A binder to this site on GlcG, a protein from Pseudomonadota, must cover exposed hydrocarbon and aromatic rings while accommodating the charged side chains among them. Burying nonpolar surface can pay, but stripping water from an unpartnered charge is costly. All structures and binding changes here come from computer modelling, not measurement.

Target sequence: MSDRNSVSDVYLRPQITLSAAKKIIAAALNAAKESNLSLSVAVVDAAGDLTAFERSDRASGVTIDVALAKARTAARLQAPSKLFEDFINSGLNSFLATPGVTPLQGGVPVVVDGQVIGAVGVSGASGEEDNAIATRAAAAL

Starting antibody Fv: VH: EVQLVESGGGLVQPGGSLRLSCAASGFTFNGLSMTWVRQAPGKGLEWVSVIFLFGVTAYADSVKGRFTISRHNSKNTLFLQMNSLRAEDTAVYYCAREFGTGRNVVWGQGTTVTVSS VL: DIQMTQSPSSLSASVGDRVTITCRASQSYDKDVNWYQQKPGKAPKLLIFAASISQTGAPSRFSGSGSGTDFTLTISSLQPEDFATYYCQQDEYISNRTFGQGTKLEIK

Modelled complex:
């Protein structure tokens, strides 16, 4: 253990595992089947780097990049991507210029013990459906 | 491990001012969504204010124009500046970290504000 | 603003009982409803978010349901530690975080 009175050059943070990411994707795709939806689902780690991805056979190709972008946004914000959608829809249009943020709902951080360990992004249905599925999947652990 | 600790409560006369602090440990909440919620003696919970990423804020109508939520860049600390205090502002004030709209997962234990002559 | 009205305002029950608390929004909305438990002298604790999703660490006997204007918190088999006050909360937009008035659950 490092000395608690010194500033360390390194800090520790929890990161999602592949096993957890697969559980999240399974929860999302099962929810999608219940509603007869075809989706792309991306799970990224806390840095926003892709950990796992699955796409339903009928999900369009655009959903691939959009699901990843929603997941990255949620990881980097440490908040749902819906936050920025709500900012912009409430009239705060300058937030459109935020680099590296996709302001579309459907990205949700995965939170364990009060810390963000990664995020899930869902694309292929309405924004509300994507966000509901992502919210449910982020809680699957 | 993740904790929020409020401070700065006390007795103040009507019309006075008070500044509450909420210190975070176990995480850095710079830029994260943070909320103040209060509870008057014997009453229910009342939302007071929220601060989001990039300084976007919102306030309950009962405090708008009198209270200001802010954060300190270097101290991992949330503030609530309360001006023009009234007897009805008497409450325990909690801070909380919000994950999405209204999802308050981590709460402090509260600090008591009493506004009386 | 949307007002959240809880029913009943207080409730007496015995250990082992099934308990249902309701929350009604003054207007239909398609936003999150969260449920909190608060014991005397303690901070609130989140139990349910997004109407029906259990917060990590919440006992499995707590469940949430509902949509539109009517939302329900159910305790399937009441335990001694469940005697507390329960609050629903809505957040329709970035500026609305209205709580219900609370439901006090007491031992019979």
């Amino acid at each position: 253990m490092s000395d608690r009175n010194s500033v360390s050059d390194v800090y520790l943070r929890p990161q999602i595992t592949l096993s957890a990411a697969k559980k999240i994707i399974a929860a999302a795709l099962n929810a999608a089947k219940e509603s007869n939806l075809s989706l792309s689902v991306a799970v990224v780690d806390a840095a926003g780097d892709l950990t796992a991805f699955e796409r339903s056979d009928r999900a369009s190709g655009v959903t691939i990049d959009v699901a990843l972008a929603k997941a990255r946004t949620a990881a980097r914000l440490q908040a749902p991507s819906k936050l920025f959608e709500d900012f912009i829809n409430s009239g705060l249009n300058s937030f459109l210029a935020t680099p590296g943020v996709t302001p579309l709902q459907g990205g949700v951080p995965v939170v364990v013990d009060g810390q963000v360990i990664g995020a899930v992004g869902v694309s292929g249905a309405s924004g509300e459906e994507d966000n509901a599925i992502a919210t449910r999947a982020a809680a699957a652990l | 491990e993740v904790q929020l600790v409020e401070s700065g409560g006390g007795l103040v006369q009507p019309g006075g001012s008070l500044r509450l602090s909420c210190a975070a440990s176990g995480f850095t909440f710079n830029g994260l969504s943070m909320t103040w919620v209060r509870q008057a003696p014997g009453k229910g919970l009342e939302w007071v204010s929220v601060i989001f990423l990039f300084g976007v804020t919102a306030y309950a109508d009962s405090v708008k124009g009198r209270f200001t939520i802010s954060r300190h860049n270097s101290k991992n600390t949330l503030f609530l500046q309360m001006n023009s205090l009234r007897a009805e502002d008497t409450a325990v004030y909690y801070c909380a970290r919000e994950f999405g709209t209204g999802r308050n997962v981590v709460w402090g234990q509260g600090t008591t504000v009493t506004v009386s002559s | 603003d949307i007002q959240m009205t809880q029913s009943p305002s207080s409730l007496s029950a015995s250990v082992g009982d099934r308990v249902t608390i309701t929350c009604r929004a003054s207007q239909s909305y398609d936003k999150d409803v969260n449920w909190y438990q608060q014991k005397p002298g303690k901070a609130p604790k989140l139990l349910i978010f997004a109407a029906s999703i259990s917060q990590t660490g919440a006992p499995s006997r707590f469940s949430g349901s509902g949509s539109g204007t009517d939302f329900t918190l159910t305790i399937s088999s009441l335990q001694p530690e469940d005697f507390a006050t329960y609050y629903c909360q809505q957040d329709e937009y970035i500026s609305n975080r209205t709580f219900g008035q609370g439901t006090k659950l007491e031992i019979k």

Residues are numbered sequentially along each chain. Antibody residues carry the label VH or VL, and all others belong to the target.

At the start, VH Phe52, Phe54 and Val56 cover a patch formed by Leu83, Phe84, Phe87, Leu92 and Phe95. VH Phe99 rests on Val111, while VL Phe49 and Ile53 meet Thr135. Each candidate is built from the current lead and compared with it.

## Candidate 1: VL Asp32Tyr and Ser95Leu

Our calculations indicate that VL Asp32Tyr with VL Ser95Leu is neutral toward complex formation. Neither original residue holds a steady contact. In CDR-L1, the longer VL Tyr32 reaches Asn131 with a hydrogen bond, while VL Leu95 in CDR-L3 finds no partner. A new hydrogen bond may do little more than replace one to water. The starting design remains the lead.

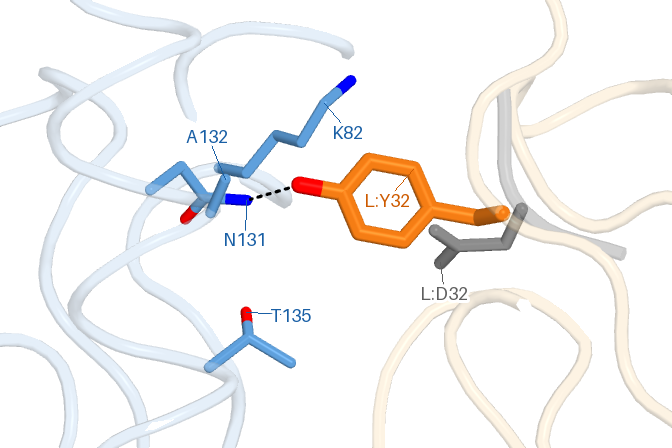
VL Asp32Tyr near Lys82, Asn131 and Thr135, with the old side chain gray, the new one orange and target residues blue. Only one of the repeated predictions is pictured each time, with dashes for its possible hydrogen bonds; a bond that most other predictions lack is treated as absent in the text.

## Candidate 2: VL Glu92Lys

VL Glu92Lys makes predicted binding stronger. The CDR-L3 glutamate has no stable contact, whereas with lysine the antibody repositions and this residue forms a backbone hydrogen bond to Lys82. Reversing the charge may also suit the nearby acidic Glu128, although a backbone bond does not itself need a positive side chain. This candidate becomes the current lead.

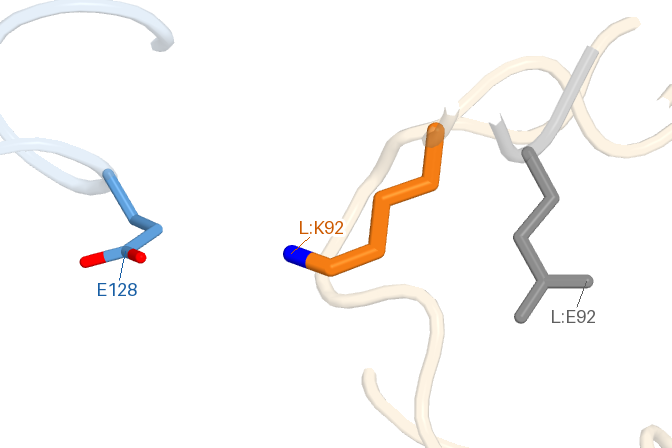
VL Glu92Lys with target Glu128.

## Candidate 3: VH Leu32Thr and Phe99Ile

With VH Leu32Thr and VH Phe99Ile, computed binding goes down. VH Leu32 in CDR-H1 only grazes Gln78, but VH Phe99 in CDR-H3 lies against Pro109 and Val111. Neither replacement keeps its contacts. The lost ring is the likelier cause, since isoleucine is hydrophobic but shorter, though the paired change cannot establish this. Both mutations are dropped.

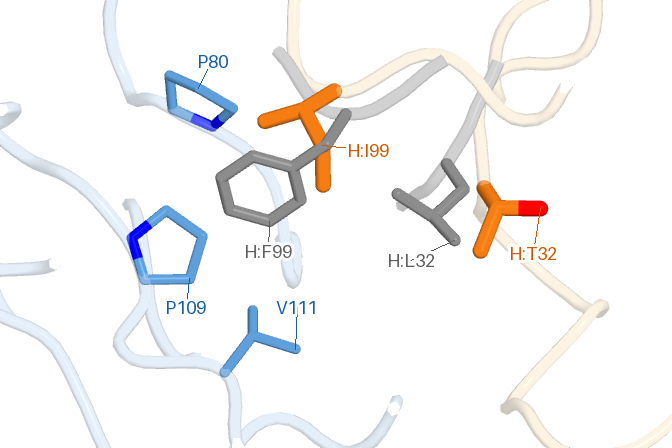
VH Phe99Ile and Leu32Thr, with Pro80, Pro109 and Val111.

## Candidate 4: VL Asp30Ser and Ile94Tyr

Following VL Asp30Ser and VL Ile94Tyr, the modelled complex is about equally stable. Serine removes a negative charge beside Glu128, which now forms a salt bridge with VL Lys92. Tyrosine retains the isoleucine's packing on Asp86 and Phe87 and adds a hydrogen bond to Ser90. These changes look helpful, so the contacts do not explain the flat result. The lead is unchanged.

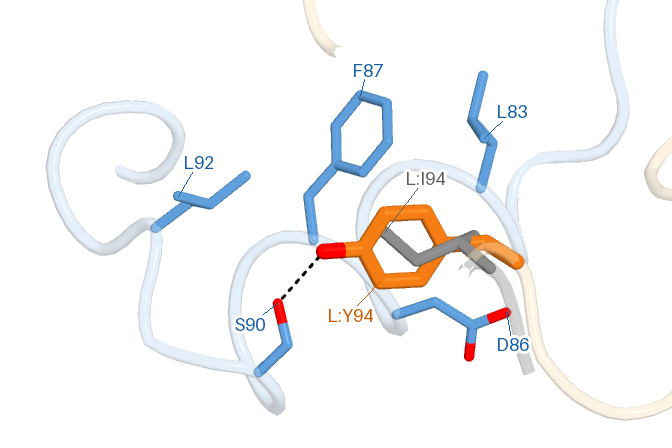
VL Ile94Tyr beside Asp86, Phe87 and Ser90.

## Candidate 5: VH Thr101Pro

For the VH Thr101Pro variant, predicted affinity falls relative to the current lead. This CDR-H3 threonine brushes Lys82, Leu83 and Asp86. Proline instead sits against Pro80, and the binding orientation changes. Because proline restricts the backbone and lacks an amide hydrogen, it may force a less suitable loop shape. Threonine stays.

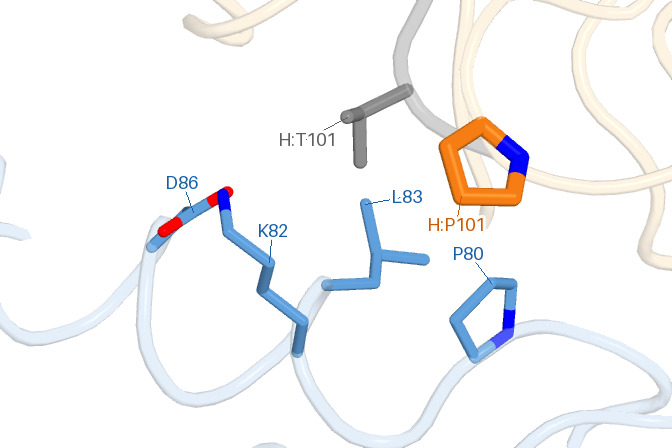
VH Thr101Pro with Pro80, Lys82, Leu83 and Asp86.

## Candidate 6: VH Gly100Leu

The calculations show VH Gly100Leu to be roughly neutral for complex formation. Glycine in CDR-H3 scarcely reaches Pro80, while leucine packs against both Pro80 and Pro109. Their nonpolar rings suit an aliphatic partner, but the added burial may be offset by constraints on the loop. The lead keeps glycine.

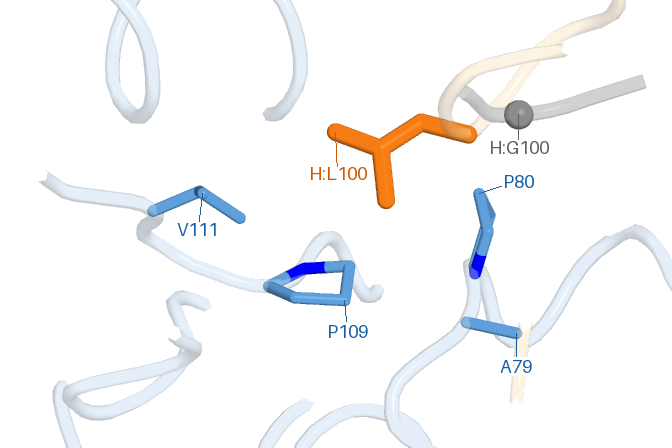
VH Gly100Leu near Pro80, Pro109 and Val111.

## Candidate 7: VH Thr101Ile

VH Thr101Ile makes no appreciable difference to predicted binding. Isoleucine turns the threonine's light contacts into packing on Lys82 and Leu83, without a net benefit. It shares threonine's branched shape and amide hydrogen, which fits the idea that proline's problem is the backbone. The mutation is not retained.

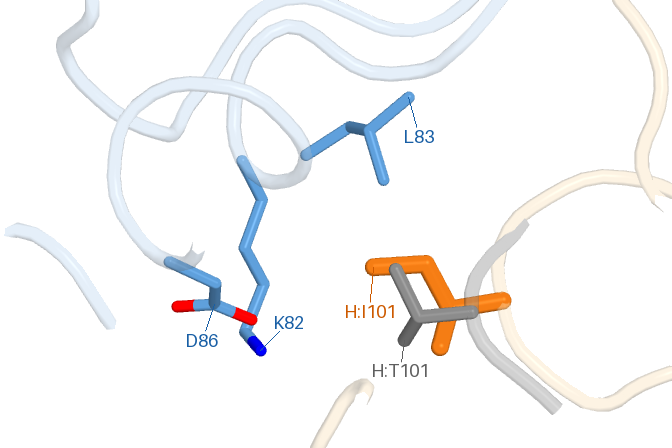
VH Thr101Ile beside Lys82, Leu83 and Asp86.

## Candidate 8: VH Gly31Val

With VH Gly31Val, modelled binding stays put. This CDR-H1 glycine skims Leu77, Gln78 and Ala79, and valine makes no lasting contact. Those glancing contacts apparently contribute little. The current lead stands.

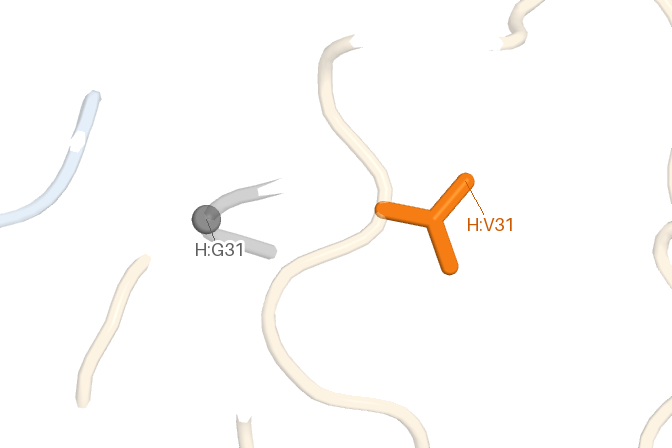
VH Gly31Val, with the old binder overlaid on the new pose and no target residue close enough to draw.

## Candidate 9: VH Gly31Glu

After VH Gly31Glu, the complex is predicted to be about as stable as before. Glutamate also gives up the faint contacts with Leu77, Gln78 and Ala79. Its charge probably stays in water, where it neither helps nor hurts. It is not adopted.

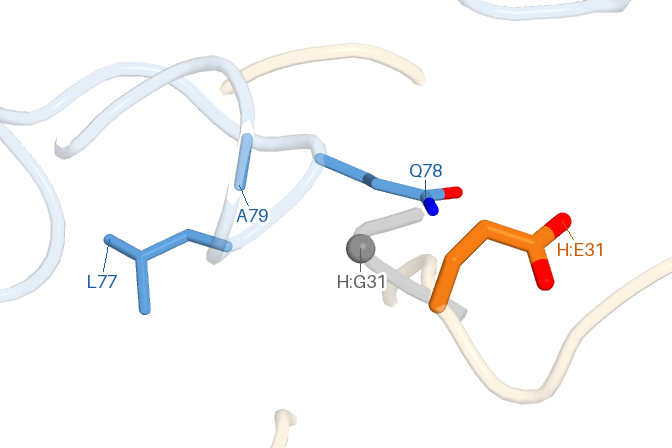
VH Gly31Glu near Leu77, Gln78 and Ala79.

## Candidate 10: VH Gly31Tyr

For the VH Gly31Tyr variant, computed affinity stays level. Even this large ring finds no steady partner in place of glycine's slight contacts. Similar results for aliphatic, acidic and aromatic side chains suggest a permissive position on the rim of the interface. Glycine remains.

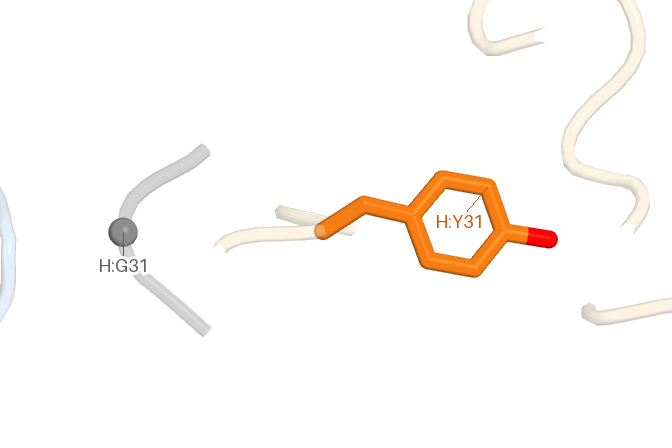
VH Gly31Tyr, with the old binder superimposed on the new pose and no target residue near enough to show.

## Candidate 11: VH Gly100Tyr

Our calculations indicate that VH Gly100Tyr neither favors nor disfavors the complex. Where glycine just grazes Pro80, tyrosine packs on Pro80, Val108 and Thr135. As with leucine, there is room for bulk, but filling it seems insufficient in this background. The lead is unchanged.

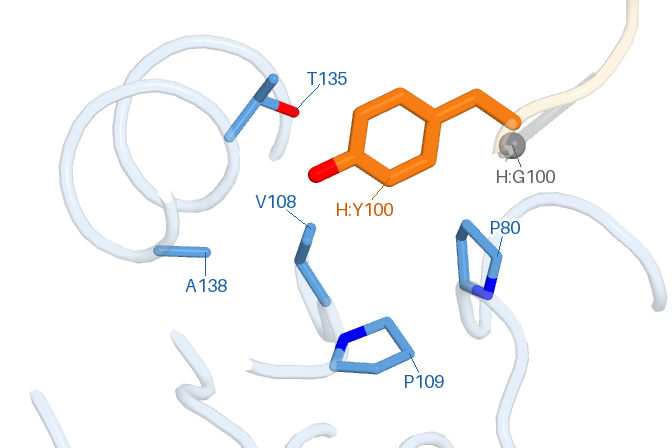
VH Gly100Tyr among Pro80, Val108, Pro109 and Thr135.

## Candidate 12: VH Arg103Tyr

VH Arg103Tyr leaves predicted binding much the same. The CDR-H3 arginine has no regular partner, whereas tyrosine lies against Val108 and Val111 and hydrogen-bonds to the Pro109 backbone. The antibody also moves, bringing VH Phe99 onto Val116 and VH Asn104 onto Val111. The richer contacts do not account for the unchanged outcome, and arginine is kept.

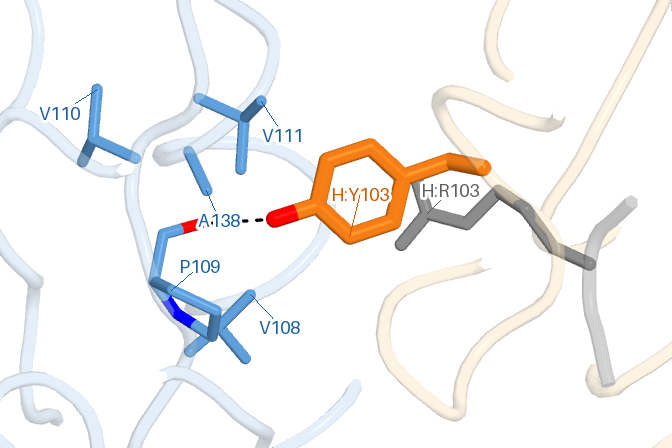
VH Arg103Tyr near Val108, Pro109 and Val111, with the old binder overlaid on the new pose.

## Candidate 13: VH Phe52His

With VH Phe52His, computed binding holds steady. In CDR-H2, histidine packs on Leu83 and Phe87 just as phenylalanine does. A flat ring may matter more here than maximal hydrophobicity. The lead retains phenylalanine.

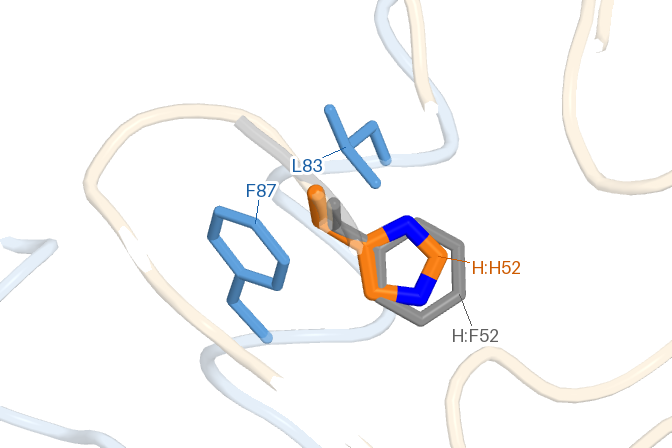
VH Phe52His against Leu83 and Phe87.

## Candidate 14: VH Gly100Leu with VL Asp32Tyr, Ile94Tyr and Ser95Leu

Following VH Gly100Leu together with VL Asp32Tyr, Ile94Tyr and Ser95Leu, the modelled complex is more stable. VH Leu100 again covers Pro80 and Pro109. VL Tyr32 replaces the aspartate's slight contact with Lys82 by packing on Lys82 and Glu128 and hydrogen-bonding to Gln105 and Asn131.

The antibody settles differently, and CDR-L3 redistributes its contacts. VL position 94 leaves Phe87, its tyrosine packing on Lys82, Leu83 and Asp86 with a backbone hydrogen bond to Asp86. VL Leu95 takes up Asp86 and Phe87, which serine did not reach.

Each mutation has appeared in a neutral candidate, so they may depend on one another or on VL Lys92, absent from the first candidate. Small gains could also be adding up. None can be credited alone, and all four enter the current lead.

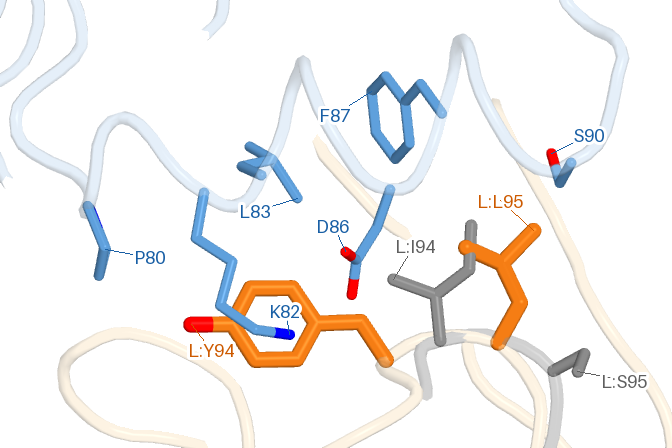
VL Ile94Tyr and Ser95Leu with Lys82, Leu83, Asp86 and Phe87.

## Candidate 15: VH Asn30Gly and VL Ile53Leu

For the variant with VH Asn30Gly and VL Ile53Leu, predicted affinity rises. Glycine in CDR-H1 gives up the asparagine's hydrogen bond to Gln78, while leucine in CDR-L2 packs on Thr135 and Arg136 as isoleucine does. The contacts offer no explanation. Loop relaxation or a better-fitting branch is possible, but the effects cannot be separated. Both mutations are carried forward.

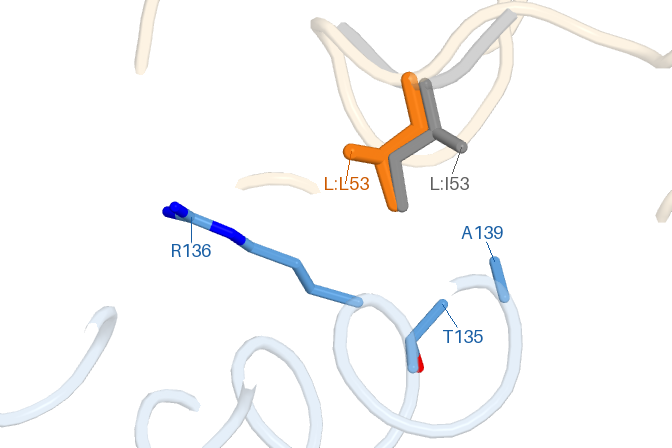
VL Ile53Leu beside Thr135, Arg136 and Ala139.

## The resulting design and what the site asks for

Candidate 15 is the best design overall, predicted to bind far better than the start, with a confidently modelled interface. It carries VH Asn30Gly and Gly100Leu, and VL Asp32Tyr, Ile53Leu, Glu92Lys, Ile94Tyr and Ser95Leu.

Final sequence: VH: EVQLVESGGGLVQPGGSLRLSCAASGFTFGGLSMTWVRQAPGKGLEWVSVIFLFGVTAYADSVKGRFTISRHNSKNTLFLQMNSLRAEDTAVYYCAREFLTGRNVVWGQGTTVTVSS VL: DIQMTQSPSSLSASVGDRVTITCRASQSYDKYVNWYQQKPGKAPKLLIFAASLSQTGAPSRFSGSGSGTDFTLTISSLQPEDFATYYCQQDKYYLNRTFGQGTKLEIK

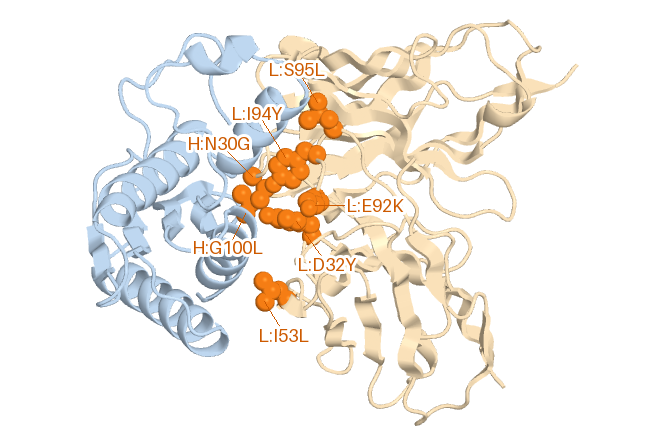
The final complex, with the target pale blue, the binder pale orange and side chains that differ from the start as orange spheres.

The predictions favor a broad nonpolar contact surface. VH positions 52 to 56 supply rings and aliphatic side chains to the patch around Leu83, Phe87 and Phe95, with histidine tolerated at VH 52. Phenylalanine at VH 99 and leucine at VH 100 cover Val111, Pro109 and Pro80, while VL Phe49 and Leu53 lie over Thr135.

Around Lys82, Asp86 and Glu128, the models prefer lysine to glutamate at VL 92. They also favor tyrosines at VL 32 and 94, which combine packing with hydrogen bonding, and leucine at VL 95, though the benefit appears only when these are introduced together with VH Leu100.

The predictions argue against proline at VH 101 and against shrinking VH Phe99 and Leu32 together. They offer little reason to vary VH 31, or to assume that an added contact alone will improve binding.